Researcher: The target is a ParB/Sulfiredoxin domain-containing protein from the Parcubacteria group.

Target sequence: MRNVKGELKFNSPAQEMHEPDKMVETTRIGGKIYEIDKLRSLAEKLPIRELPLDDVRDAVGEGHVYWIDRNGEPLAPFQIIHDWSVAQHNEDWKDHIDSITRANLDNPIWITKDGFVFDGIHRLTRAVIENKLTIKVKVFEEFPEAALQN

Starting minibinder: MRMIDLVRPGDFRDLLRRINARAEGYDQSEAIFIMFDEVDALARRYQAMLGLSDAEYKELRRELYHAAFDRLFHN

Modelled complex:
């Protein structure tokens, strides 16, 4: 949320020049912005469930661009999924390939009950590449207003 | 040393504000293209102001894409 005058909640210009901006990591789902730390606090209270992968696979389907490659070019998980044997050797995609390769599938992804993903796109991508039948999730039954960006 | 070091902090802050204002109501997969538009415009402005070569412009643009992505988007 912006302050009462519509300004972003950044430090003053002088503070920004002398102090690294401490990022509040966010995610954009359902047209709203949520703070990851607030989501994490809420997710700690949610049980881990296993759902069929097909319930969430659409989040990494064709047309969903979440990433940039090392050159700043758009990169969709589907580009990697569709031809993993070639994609895993693409040097421009290396950071994302490494993240997919190191993804810990014991760590549940966070979703809405409709299957939108708040956190865990690299994990979901790995699960799809490996043809897993299920994936561990934490499900927000309601859109968590307490986690909205101020 | 880096091309992004040429960008005034206020211009980078205004870049982030413009992206967020335009991206209101969009999910990340849509908002990322707004970032591309705004970064390209800022990099072109600096190219004109400083007489950057095309190669210098592209490097500045690349660095701005990464900096803006890291501030605005999750992954």

Modeller: All the structures and binding outcomes here are computed predictions, and none is a measurement.

Researcher: The first design puts Asp27→Ser + Gln28→Met into the binder. Its loop residue Asp27 touches target Ile29 and hydrogen-bonds to the backbone of target Gly30 and Gly31, while Gln28, in helix 2, bonds to the backbone of target Tyr66. What happens?

Modeller: The pair is predicted to diminish binding severely, so the starting binder remains the parent sequence, meaning the best so far. No reliable pose emerges. Serine is shorter than aspartate and methionine cannot replace the amide's hydrogen bonding, so polar anchors may be lost, but neither substitution can be singled out.

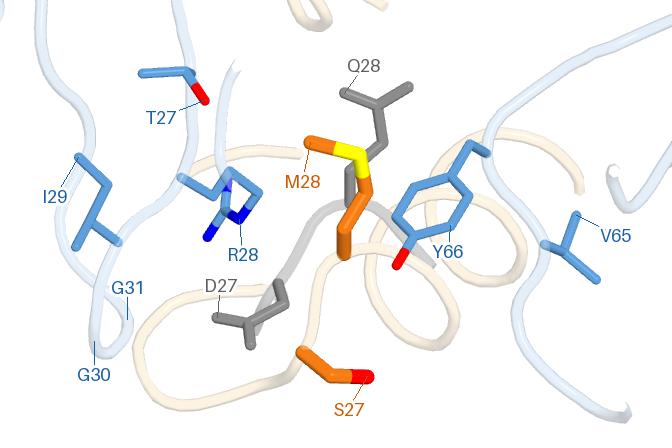
Asp27→Ser + Gln28→Met near target Ile29, Gly30, Gly31 and Tyr66, with old side chains gray, new ones orange and target residues blue. Here and below, any dashes link polar atoms that lie close in one sampled model; only those that persist from model to model count as bonds in the text.

Researcher: What about Glu30→Ala? The binder's Glu30 is in helix 2 and has no lasting contact with the target.

Modeller: It scores below the parent sequence and is dropped. Ala30 makes no lasting contact either, but the pose shifts. Binder Ala23 loses its backbone hydrogen bond to target Arg28, and binder Ile32 trades target Trp67 for Tyr66. The effect seems indirect, and the contacts don't reveal its cause.

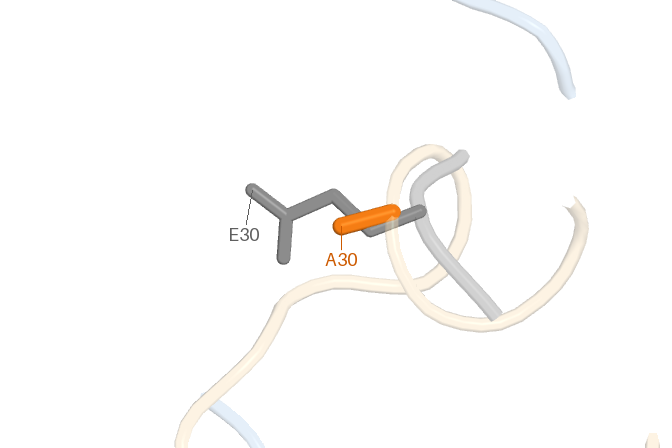
Glu30→Ala, with no target residue near enough to be drawn.

Researcher: Arg71, in the binder's helix 3, forms a salt bridge with target Asp21 and lies against target Met23. How does Arg71→Gly do?

Modeller: Predicted binding is essentially unchanged, and the parent sequence stays. Glycine gives up the salt bridge and only grazes target Met23 and Val24. That charge pair apparently contributes little, as is common when water competes for both partners.

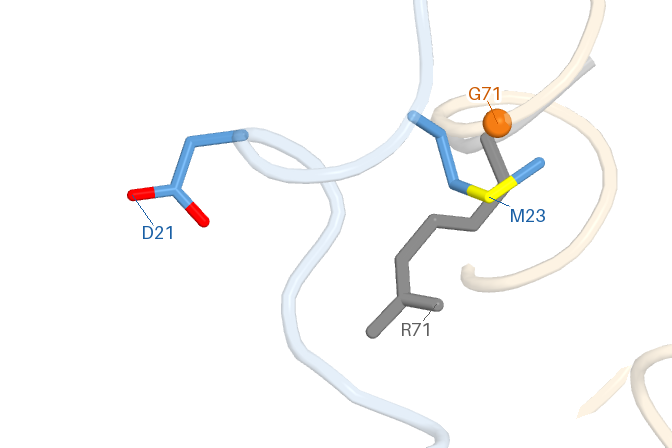
Arg71→Gly beside target Asp21 and Met23.

Researcher: Next is Tyr26→Asp, in the loop before helix 2. The tyrosine only brushes target Arg28 and Gly31.

Modeller: This is expected to reduce affinity sharply, and it is not kept. The binder has no dependable placement on the target. Such faint contacts don't explain the loss, though the ring might support the loop that presents binder Asp27.

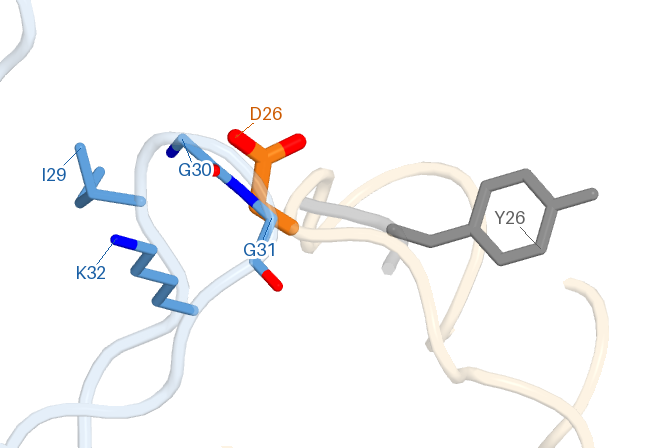
Tyr26→Asp laid onto the earlier design's pose, near target Ile29, Gly30, Gly31 and Lys32.

Researcher: And Met1→His? That methionine, at the binder's N-terminus, has no consistent partner on the target.

Modeller: The design is predicted to bind better and becomes the parent sequence. His1 rests against target Phe10, as does binder Leu6, while binder Met3 and Leu52 meet target Leu8. Binder Arg62 loses a hydrogen bond to the backbone of target Arg70. Histidine's ring suits an aromatic neighbour and may help the tail settle on this hydrophobic patch.

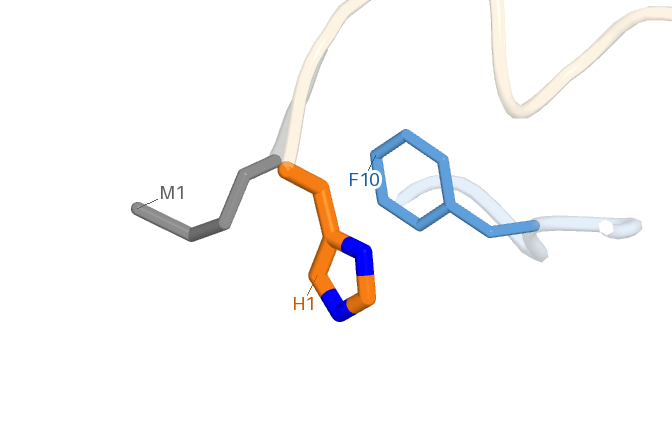
Met1→His beside target Phe10, with the old binder laid onto the new pose.

Researcher: In helix 2, the binder's Phe33 sits against target Val65. What does Phe33→Tyr do?

Modeller: It is markedly inferior by the score, so the parent sequence keeps its phenylalanine. The tyrosine lies against target Pro74 instead, and binder Leu50 picks up target Met1 and Arg2. The added hydroxyl may fit poorly beside nonpolar Val65 and displace the ring, although the contacts don't account for so large a drop.

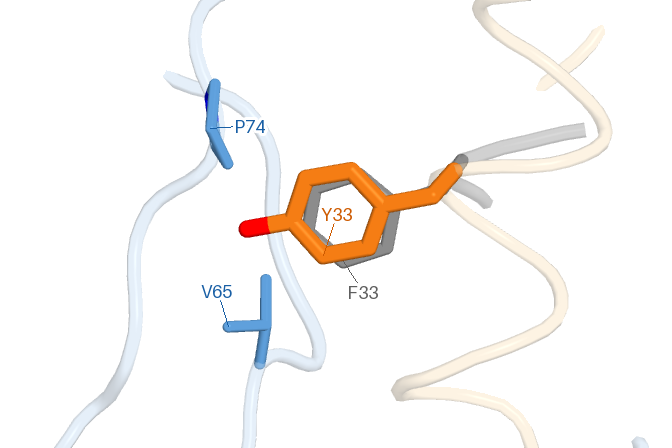
Phe33→Tyr with target Val65 and Pro74.

Researcher: How about Arg8→Asp, reversing a charge in the binder's N-terminal loop? The arginine makes only glancing contact with target Asn11.

Modeller: It scores level with the parent sequence and isn't adopted. Asp8 finds no regular partner, and binder His74 stops packing against target Glu25. Position 8 seems too peripheral for its charge to matter much.

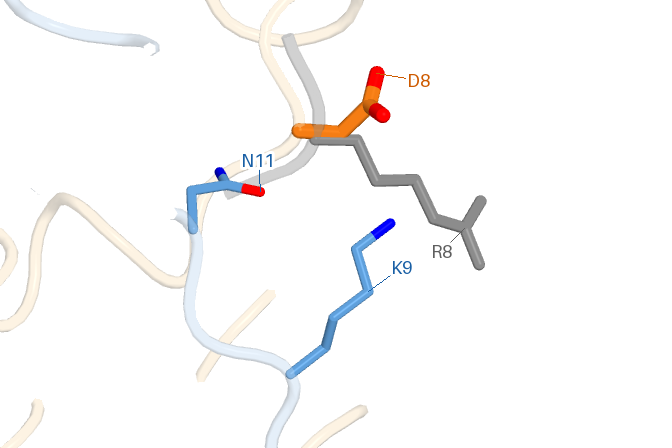
Arg8→Asp near target Lys9 and Asn11.

Researcher: Now take Phe33→Tyr + Tyr65→Arg. The binder's Phe33 touches target Val65, and its Tyr65, in helix 3, touches target Gly72.

Modeller: Together they are predicted to boost binding, and both enter the parent sequence. Tyr33 again meets target Pro74. Arg65 keeps the contact with target Gly72, hydrogen-bonds to its backbone and forms a salt bridge with target Glu73. Since Phe33→Tyr alone scores far lower, the recovery points to Arg65, whose long, positive side chain can serve both a carbonyl and a carboxylate. Whether Tyr33 helps in its company is unknown.

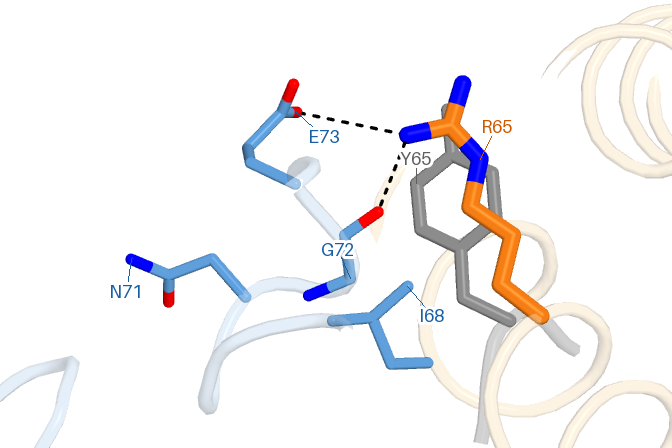
Tyr65→Arg among target Ile68, Asn71, Gly72 and Glu73.

Researcher: Pro9, in the binder's helix 1, contacts target Glu16. What comes of Pro9→Glu?

Modeller: No real change in affinity is expected, and the proline stays. Glu9 just skims target Ala14, while binder Ser29 gains a contact with target Val65. The proline's contact with Glu16 appears dispensable.

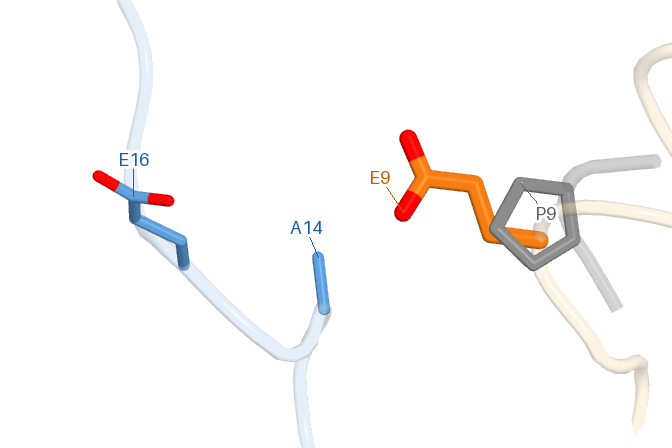
Pro9→Glu near target Ala14 and Glu16.

Researcher: What about Phe69→Gln? This helix 3 phenylalanine lies across target Tyr66, Trp67 and Ile68.

Modeller: That design is predicted to bind much worse and is set aside. Gln69 still touches target Ile68 and hydrogen-bonds to the backbone of target Tyr66, but the broader packing is gone. Binder Gln28 and Ser29 also lose their bonds to the backbone of target Tyr66 and Val65, respectively. A polar amide is probably a poor replacement for a large ring covering this hydrophobic strand.

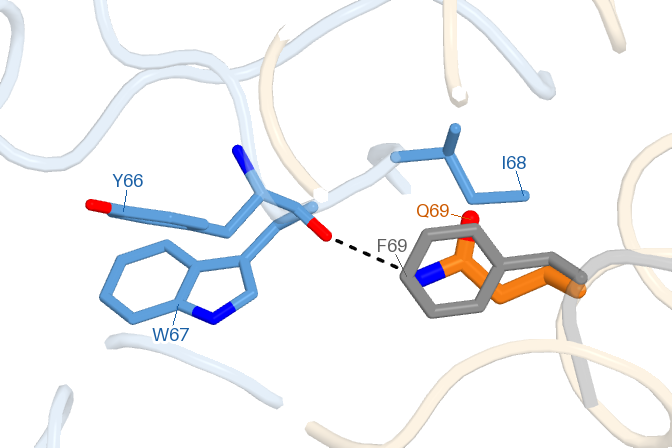
Phe69→Gln against target Tyr66, Trp67 and Ile68.

Researcher: Then there is Arg65→Phe. The binder's arginine touches target Gly72, bonds to its backbone and pairs with target Glu73.

Modeller: It scores far below the parent sequence, so arginine remains. Phenylalanine retains the packing against Gly72 but can make neither the hydrogen bond nor the salt bridge. This echoes the design with tyrosine at both 33 and 65, and suggests that an aromatic ring leaves the polar needs of this site unmet.

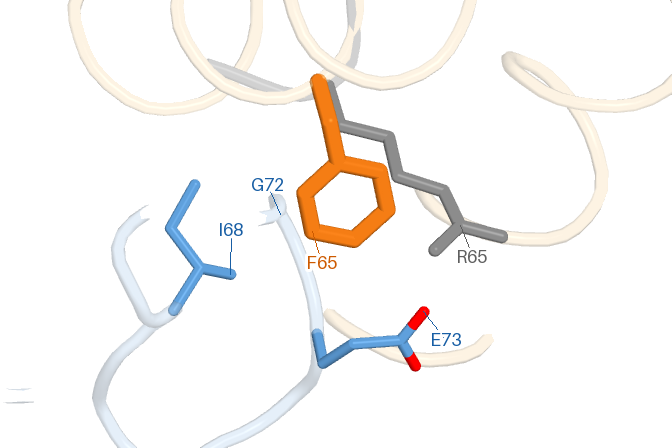
Arg65→Phe beside target Ile68, Gly72 and Glu73.

Researcher: Also in helix 3, the binder's Arg62 rests on target Asn71. How does Arg62→Tyr fare?

Modeller: A large reduction in affinity is expected, and the parent sequence stands. Tyr62 touches both target Arg70 and Asn71, but other contacts disappear: binder His1 leaves target Phe10, binder Leu52 leaves target Leu8, and binder Glu56 loses its salt bridge with target Arg2. The stiff ring may alter how the binder sits, at the expense of its hold on the target's N-terminal segment.

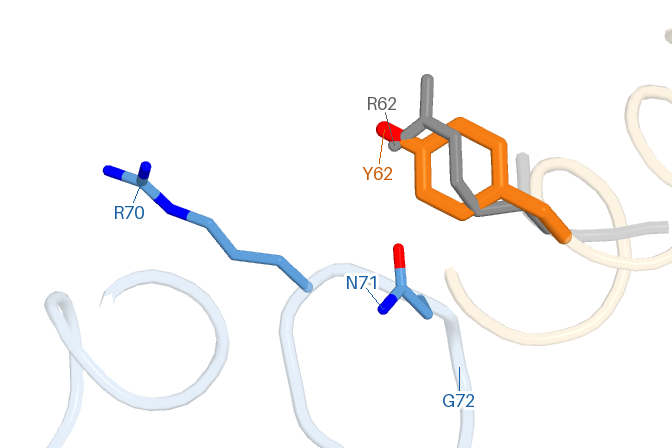
Arg62→Tyr with target Arg70, Asn71 and Gly72.

Researcher: And Leu72→Val, at the end of helix 3? The leucine's backbone hydrogen-bonds to target Thr26.

Modeller: The two are about equal by the score, and leucine is retained. Val72 makes the same bond, with some reshuffling of contacts around binder Ser29, Ala31 and Ile32. A main-chain interaction can survive a change of side chain, which probably explains the tolerance.

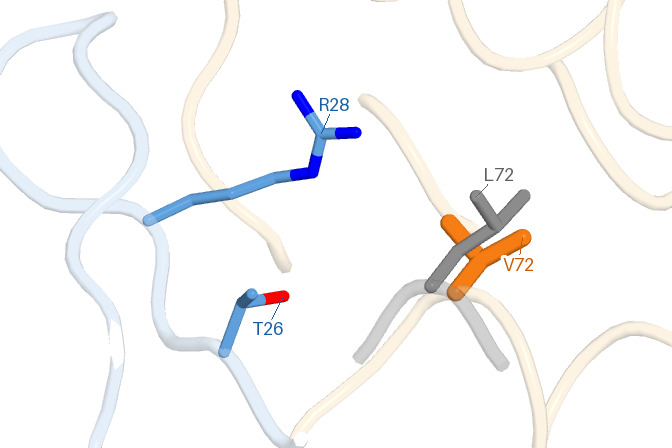
Leu72→Val near target Thr26 and Arg28.

Researcher: Consider His1→Gln + Arg13→Glu. The binder's His1 lies against target Phe10, and Arg13, in helix 1, forms a salt bridge with target Glu19.

Modeller: The combination is predicted to diminish binding, and neither substitution is carried forward. Both new residues lack a stable target contact, and binder Leu72 loses its bond to target Thr26. Removing the ring beside Phe10 could be responsible, as could putting a negative charge near Glu19. This design cannot separate the two.

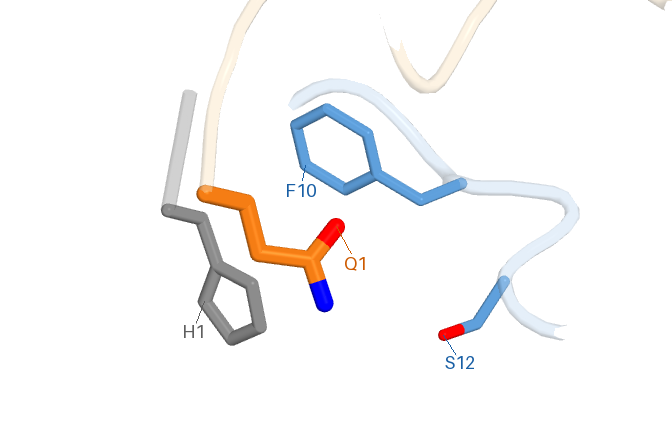
His1→Gln near target Phe10 and Ser12.

Researcher: Back in helix 2, the binder's Phe36 contacts target Ile68 and Pro74. What happens with Phe36→Lys?

Modeller: It is expected to enhance affinity, and lysine joins the parent sequence. Lys36 gives up target Ile68 but stays against Pro74 and adds a salt bridge with Glu73. Binder Ile32 now also reaches target Pro74, and binder Asp5 gains a main-chain hydrogen bond with target Asn11. Lysine probably suits this mixed surface because its carbon chain can pack on the proline while its charged tip meets the glutamate.

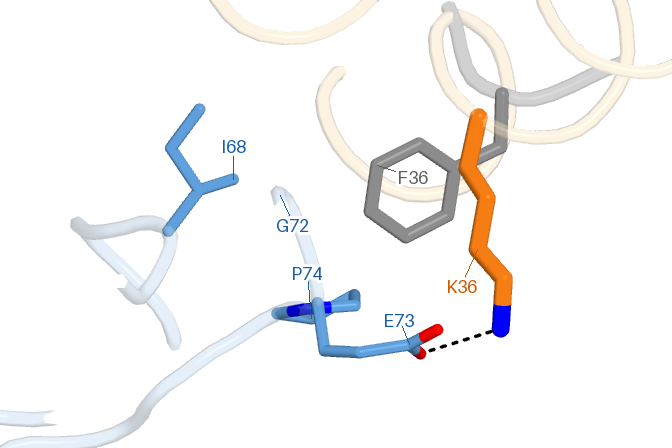
Phe36→Lys among target Ile68, Gly72, Glu73 and Pro74.

Researcher: What of Pro9→Met + Arg65→Lys? Here the binder's Pro9 only grazes target Gln15 and Glu16, while Arg65 has its packing and hydrogen bond at target Gly72 and its salt bridge with target Glu73.

Modeller: This design is inferior by the score, so the parent sequence is unchanged. Met9 packs against target Pro13 and Glu16, and Lys65 reproduces the arginine's contacts. However, binder Asp27 loses its bonds to target Gly30 and Gly31, and binder Leu6 its backbone bond to target Asn11. Those losses may explain the decline, but they cannot be assigned to either substitution.

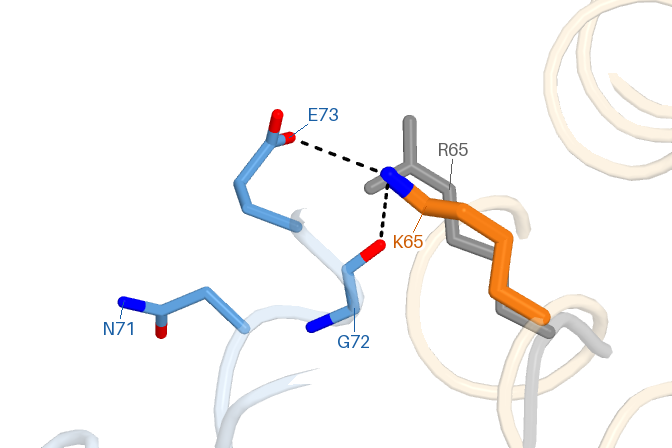
Arg65→Lys beside target Asn71, Gly72 and Glu73.

Researcher: Which design is best overall?

Modeller: The one carrying Met1→His + Phe33→Tyr + Phe36→Lys + Tyr65→Arg. It is predicted to bind far better than the starting binder, and its interface is modelled with confidence.

Final sequence: HRMIDLVRPGDFRDLLRRINARAEGYDQSEAIYIMKDEVDALARRYQAMLGLSDAEYKELRRELRHAAFDRLFHN

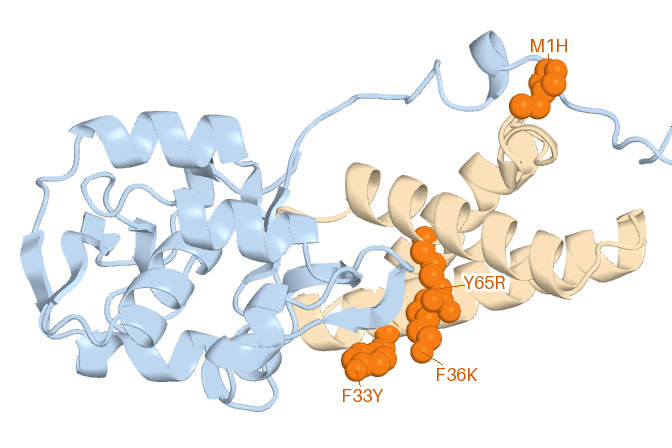
The whole final complex, with the target pale blue, the binder pale orange and the side chains that differ from the start as orange spheres.

Researcher: So what does this target want from a binder?

Modeller: The predictions favor a large hydrophobic ring at binder position 69, covering target Tyr66 to Ile68, and long, positive side chains near target Glu73: arginine at 65, which also bonds to the Gly72 backbone, and lysine at 36, which also packs on Pro74. They favor histidine at position 1, with the binder's tail lying along target Leu8 and Phe10.

They also favor keeping Tyr26 and the Asp27 and Gln28 pair, whose polar groups reach the target's backbone. Binder His66, bonded to target Asp69 and Arg70, and His74, bonded to target Glu25 and Asp119, persist in the interface, though neither is varied. Positions 8, 9, 71 and 72 tolerate the single substitutions tried.

The predictions argue against glutamine at 69, aromatic rings at 62 or 65, aspartate at 26, alanine at 30, and tyrosine at 33 without Arg65. A residue with little target contact is not automatically free to change.